Interviewer: A tyrosine on one of the target's helices sits amid all three binding loops of this nanobody. The target is 7,8-dihydroneopterin aldolase from Actinomycetota.

Its sequence is: MITVEIRGLRVFGHHGVYEEERAQGQDFLFDLELEVGDRGASDRFEDAVDYMAVARAVREISAAREYFLIEALATAIADDLRTRFRVKRVKVRVTKPSVMPAGLEGMASVSVSRP

The starting nanobody is: EVQLVESGGGLVQPGGSLRLSCAASGRTGSINIMAWYRQAPGKGRELVAGITDIGFIAYADSVKGRFTISRDNAKNTLYLQMNSLRPEDTAVYYCAAFKNARNILAPLRVEGVDYWGQGTLVTVSS

Structure prediction before any mutation:
């Protein structure tokens, strides 16, 4: 079994509970971990995982709509990646390096696994 | 042409650590996946870990959690940090590079490697 991972995939998006942050947008960081079975042990190279397609899928899901909660964004990505790329398990972590309207600063992270 | 030169191999006790480096030079612009392989005596070459130009990583199950692959794109240098070494990790370690590969699992097919390094010996012995 092979596990594929990426850390710190940066994607600009318009997510958040505050209108100002959605209007301005910001970079979100994505950490992905995909458990791909023994596909690479197969003679069939076409059972492969195209890593650019995975990165593109994250960008597409993020761009398709504005999410109020990064939990929902992480869930949407995890469900899509598991189905589209037929992986055994997926973990998605979304990190929001947002600045609060009152000048408060912080980072929030959420992880979602499927199953 | 691309040249790959490994370094960092040596003799280490079980539980020890080593860091391998692979310097890539020449026409490296089309290299989008680099990987480490190893070959133990009497066995074929097997994948240890691979990494893409945008940071996707694949590990063989036997090394996951113990080895860390990384790449410095500015220096065109590939690294393998090997921790908690075991006698079964004894092998010649080879750096490899792939041109225009799209599949992170491409390194599972040794025949698809475009460039090989000369290898560096790692011996883990008590």
């Amino acid at each position: 079994m092979i596990t594929v991972e990426i850390r710190g995939l940066r994607v600009f998006g318009h997510h958040g509970v505050y209108e100002e942050e959605r209007a301005q947008g910001q970079d979100f960081l994505f950490d992905l971990e995909l458990e791909v079975g023994d596909r690479g042990a197969s003679d069939r190279f076409e059972d492969a995982v195209d890593y650019m397609a995975v990165a593109r899928a994250v960008r597409e899901i993020s761009a398709a709509r504005e999410y109020f909660l990064i939990e929902a964004l992480a869930t949407a990505i995890a469900d899509d990646l598991r189905t589209r790329f037929r992986v055994k398990r997926v973990k998605v972590r979304v990190t929001k390096p947002s600045v609060m309207p009152a000048g408060l600063e912080g980072m929030a992270s959420v992880s979602v696994s499927r199953p | 042409e691309v040249q790959l030169v490994e370094s960092g191999g040596g003799l280490v006790q079980p539980g020890g650590s080593l860091r391998l480096s692979c310097a890539a030079s020449g026409r490296t612009g089309s290299i989008n996946i680099m990987a480490w392989y190893r070959q133990a005596p009497g066995k074929g070459r097997e994948l240890v870990a691979g990494i893409t130009d945008i940071g996707f990583i694949a590990y063989a199950d036997s090394v996951k959690g113990r080895f860390t692959i990384s790449r410095d794109n500015a220096k065109n240098t590939l690294y393998l940090q090997m921790n908690s070494l075991r006698p079964e990790d004894t092998a010649v370690y080879y750096c490899a590079a792939f041109k225009n590969a799209r599949n992170i699992l491409a390194p599972l097919r040794v025949e698809g490697v475009d460039y090989w390094g000369q290898g560096t010996l790692v011996t883990v012995s008590s």

How do they meet?

Designer: All structures and binding outcomes here are computed, not measured. Numbering runs sequentially along each chain, and that tyrosine is the target's Y51. The binder's CDR2 also pairs backbone to backbone with a target strand at E5, while CDR3 follows the loop leading to Y51.

Interviewer: Is the binder's I104M mutant predicted to bind more strongly?

Designer: No, it appears to bind far more weakly. I104, in CDR3, rests against the target's V4, V49 and Y51, with a backbone hydrogen bond to V49. Methionine yields no reliable model of the complex, suggesting that this hydrophobic patch prefers a compact, branched side chain.

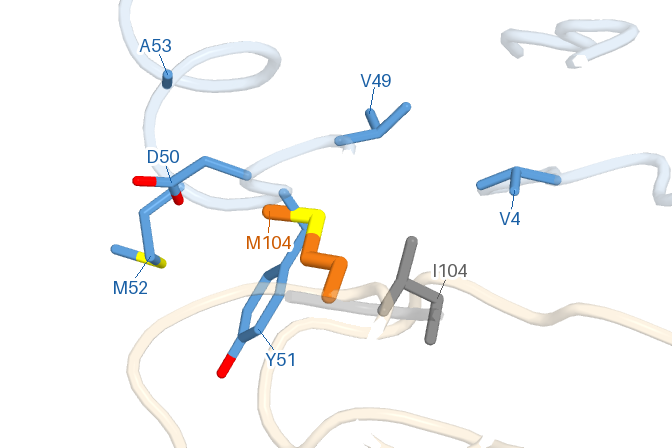
I104M overlaid on the earlier pose, with the old side chain gray, the new one orange, and target residues including V4, V49 and Y51 blue. Throughout, dashed lines are the polar contacts of just the one model drawn; only those that persist from model to model count as bonds in the text.

Interviewer: Would you expect A58I to help engagement?

Designer: No, it should greatly hinder this design. A58, in CDR2, only grazes the target's I2, T3 and V4, and the mutant cannot be placed with confidence. Those faint contacts don't explain the drop.

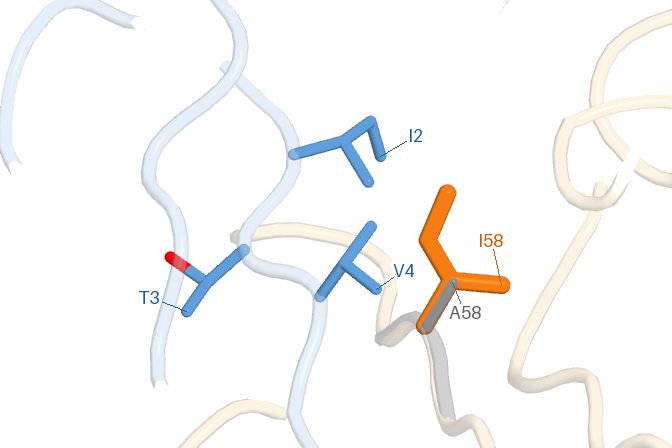
A58I overlaid on the earlier pose, beside target I2, T3 and V4.

Interviewer: How does binding shift, if at all, with D53A?

Designer: Predicted binding shifts sharply downward. D53, in CDR2, hydrogen-bonds to the target's Y51. Alanine has no side-chain oxygen to accept that bond, which may be why the binding mode becomes uncertain.

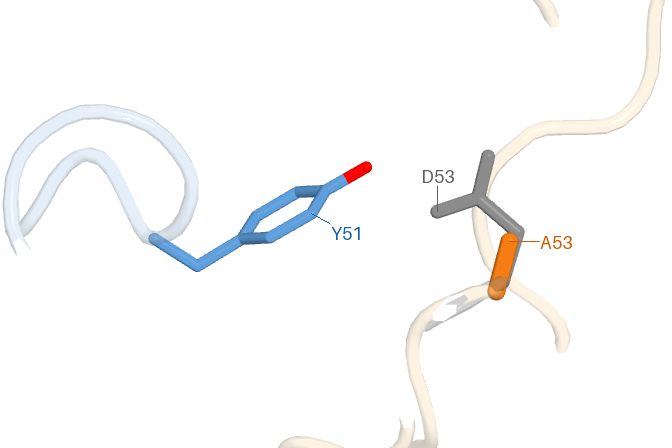
D53A overlaid on the earlier pose, beside target Y51.

Interviewer: Does N103M lose affinity?

Designer: Yes, the predicted loss is large. N103, in CDR3, lies against the target's A48 and hydrogen-bonds to the backbone of V49. Methionine's side chain cannot donate such a bond, and no convincing complex emerges.

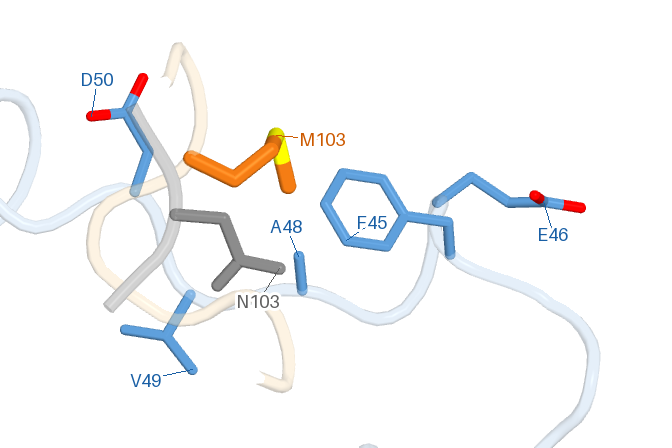
N103M overlaid on the earlier pose, near target F45, A48 and V49.

Interviewer: Relative to the running best, is N103G tighter or looser?

Designer: Much looser in the prediction, with no dependable pose. Glycine removes the amide that reaches the target's V49 and may also make the loop floppier, so avoiding bulk seems insufficient.

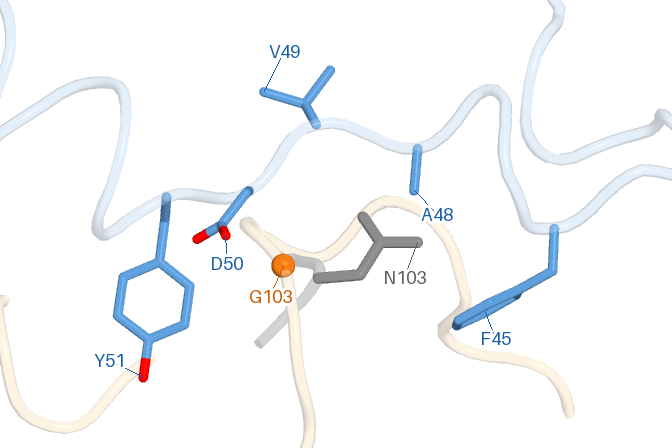
N103G overlaid on the earlier pose, near target A48, V49 and Y51.

Interviewer: What does L108G do to affinity?

Designer: It greatly reduces computed affinity. L108, in CDR3, covers the target's I2 and G40. Glycine offers no side chain to bury there, a likely reason the mutant's placement is unresolved.

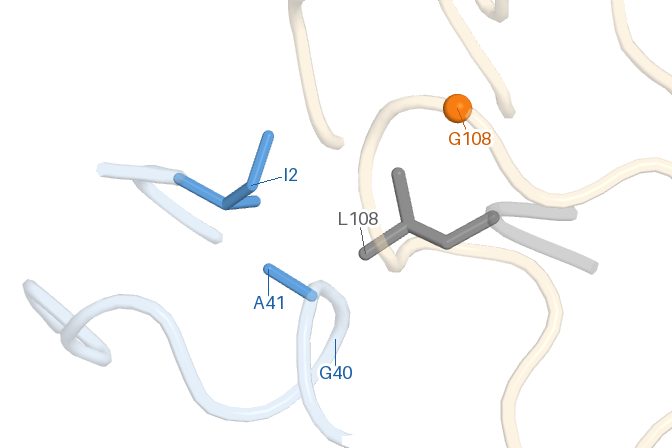
L108G overlaid on the earlier pose, beside target I2, G40 and A41.

Interviewer: Is L105Y predicted to bind more strongly?

Designer: No, far more weakly. L105, also in CDR3, nestles against the target's I2 and V36. Tyrosine gives no trustworthy pose; its rigid ring and hydroxyl may fit poorly among these aliphatic side chains.

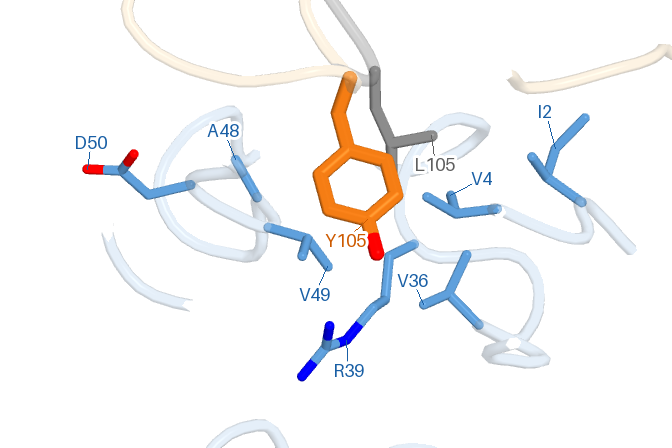
L105Y overlaid on the earlier pose, near target I2, V36 and V49.

Interviewer: Would you expect I54F to help?

Designer: No, it should hinder engagement severely. I54, in CDR2, leans on the target's helical Y51 and M52. Phenylalanine is hydrophobic too, yet its complex is doubtful, so shape probably matters here.

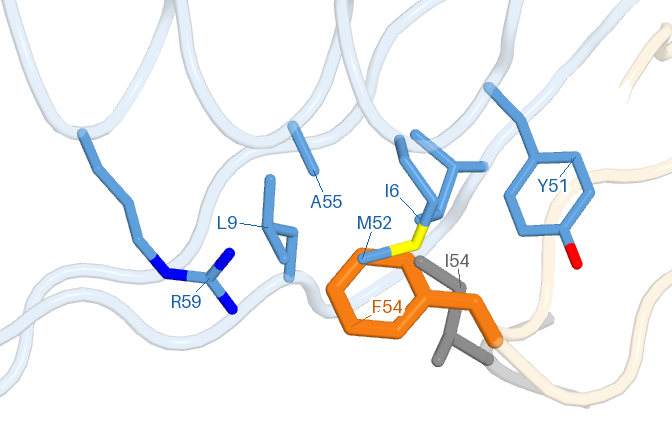
I54F, with target residues including Y51, M52 and A55.

Interviewer: Which way does binding shift with D53S?

Designer: Steeply downward, as modelled, and the pose is unreliable. Serine can form hydrogen bonds, but it is shorter than aspartate and uncharged, so it may not replace the bond to the target's Y51.

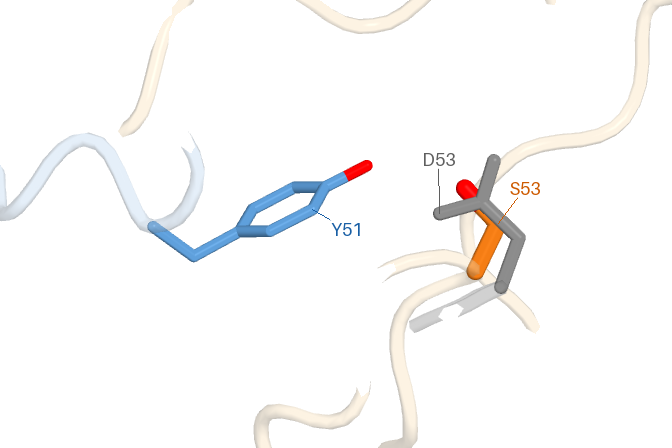
D53S overlaid on the earlier pose, beside target Y51.

Interviewer: Does A101S lose affinity?

Designer: No, it gains predicted affinity and replaces the starting design as the running best. Both alanine and serine at this CDR3 position merely brush the target's Y51. The new contacts lie elsewhere: binder R102 meets target M52, binder L105 meets target V49, and binder R109 meets target A41. Serine may subtly reposition the loop, though its own contacts don't explain the gain.

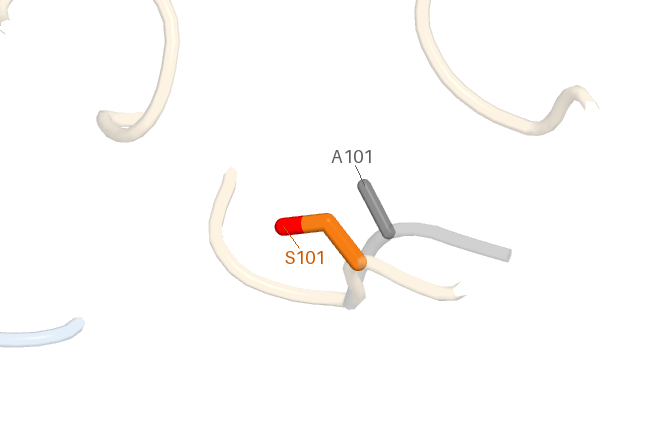
A101S, with no target residue close enough to be drawn.

Interviewer: With A101S carried forward, is N103I tighter or looser?

Designer: It is expected to be far looser. Isoleucine might touch the target's A48, but its side chain cannot reproduce asparagine's hydrogen bond to the V49 backbone. No credible pose results.

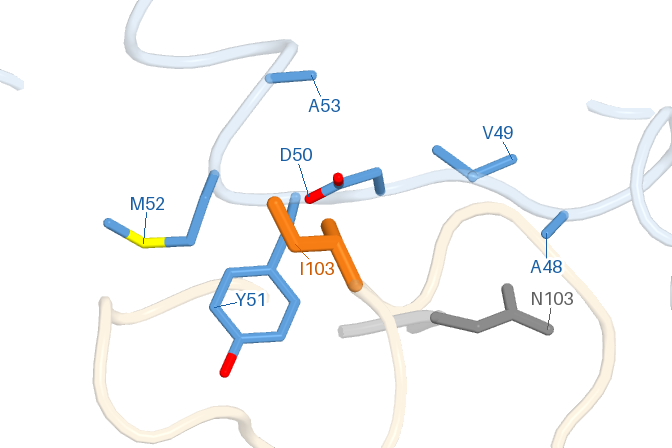
N103I overlaid on the earlier pose, near target A48, V49 and D50.

Interviewer: And what does N103S do to affinity?

Designer: It lowers modelled affinity a great deal. Serine only skims the target's A48, V49 and Y51, without asparagine's packing or hydrogen bond. The binder's N32, in CDR1, also loses its hydrogen bond to Y51. I infer that position 103 needs reach as well as polarity.

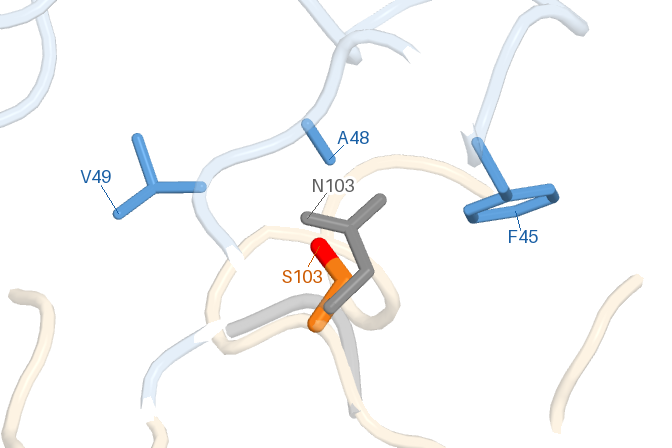
N103S, with target F45, A48 and V49.

Interviewer: Is I54V predicted to strengthen binding?

Designer: No, it appears much weaker, and its placement is uncertain. Valine is just one carbon smaller and may cover the target's Y51 and M52 less well. Since phenylalanine also fares badly, the fit seems narrowly suited to isoleucine.

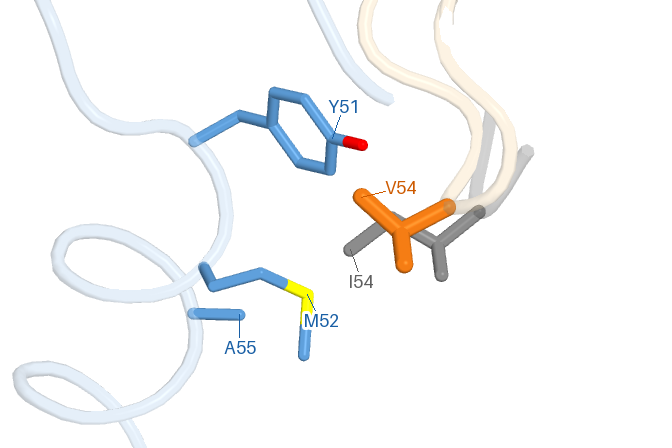
I54V overlaid on the earlier pose, beside target Y51, M52 and A55.

Interviewer: Should G55L help the binder engage?

Designer: No, it is expected to hinder it badly. Glycine and leucine at this CDR2 position both make only glancing contact with the target's E5 and I6, so contacts don't account for it. Perhaps the loop needs a backbone shape that glycine adopts more easily.

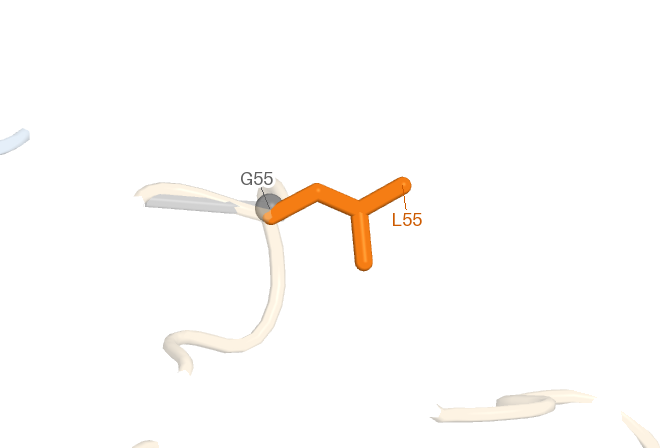
G55L, with no target residue close enough to be drawn.

Interviewer: How does binding shift with L105Y, now that A101S is present?

Designer: Far downward in the prediction. Here leucine contacts the target's V36 and V49, and tyrosine again leaves the complex ill defined. The ring seems a poor match in either background.

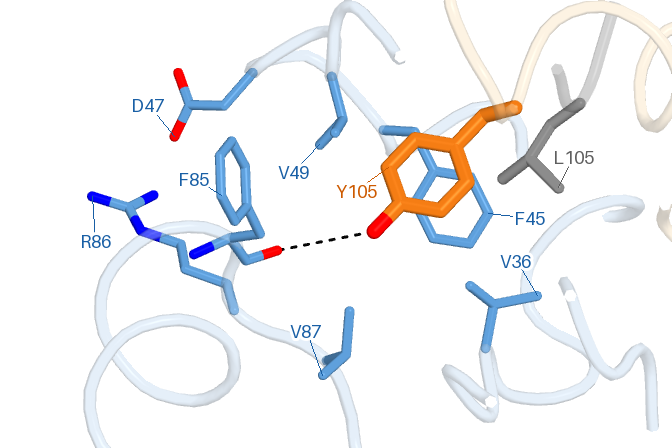
L105Y, with target residues including V36, F45 and V49.

Interviewer: Does A58I lose affinity alongside A101S?

Designer: No, it gains predicted affinity and is kept. Where alanine hardly reaches the target's I2 and T3, isoleucine settles against V4, plausibly adding hydrophobic burial along that strand. The same mutation fares very poorly without A101S, so its benefit appears to depend on that background, for reasons the contacts don't reveal.

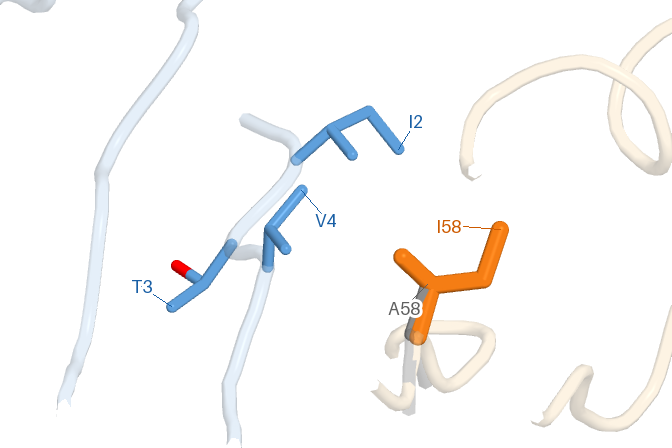
A58I, with target I2, T3 and V4.

Interviewer: Which design ranks best overall?

Designer: A58I+A101S. It is predicted to bind far better than the start, with moderate confidence in the interface.

Its sequence is: EVQLVESGGGLVQPGGSLRLSCAASGRTGSINIMAWYRQAPGKGRELVAGITDIGFIIYADSVKGRFTISRDNAKNTLYLQMNSLRPEDTAVYYCAAFKNSRNILAPLRVEGVDYWGQGTLVTVSS

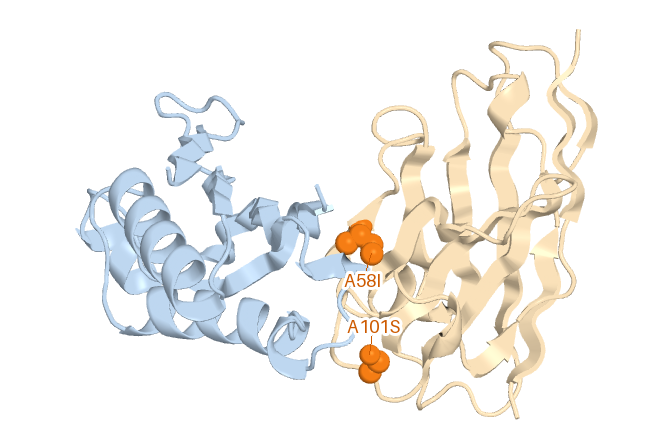
The whole final complex, with the target pale blue, the binder pale orange, and the A58I and A101S side chains as orange spheres.

Interviewer: So what does this target want from a binder?

Designer: The predictions favor surrounding the target's Y51 with the binder's I33, T52, I54, F56 and I104, with hydrogen bonds from D53 and the backbone of R102. Along the target's strand, they favor backbone pairing between binder I57 and target E5, the aromatic F56 against target V4 and I6, and isoleucine at 58 when serine occupies 101.

In CDR3, they favor asparagine at 103 to bond with the target's V49 backbone, isoleucine at 104, and leucines at 105 and 108 to cover hydrophobic surface. The binder's R109 forms a modelled salt bridge with target D43, while its R102 sits near the like-charged target R56, though no mutant tests either.

They disfavor shortening D53, replacing N103, resizing I54, putting leucine at 55, methionine at 104 or tyrosine at 105, and stripping the side chain from 108.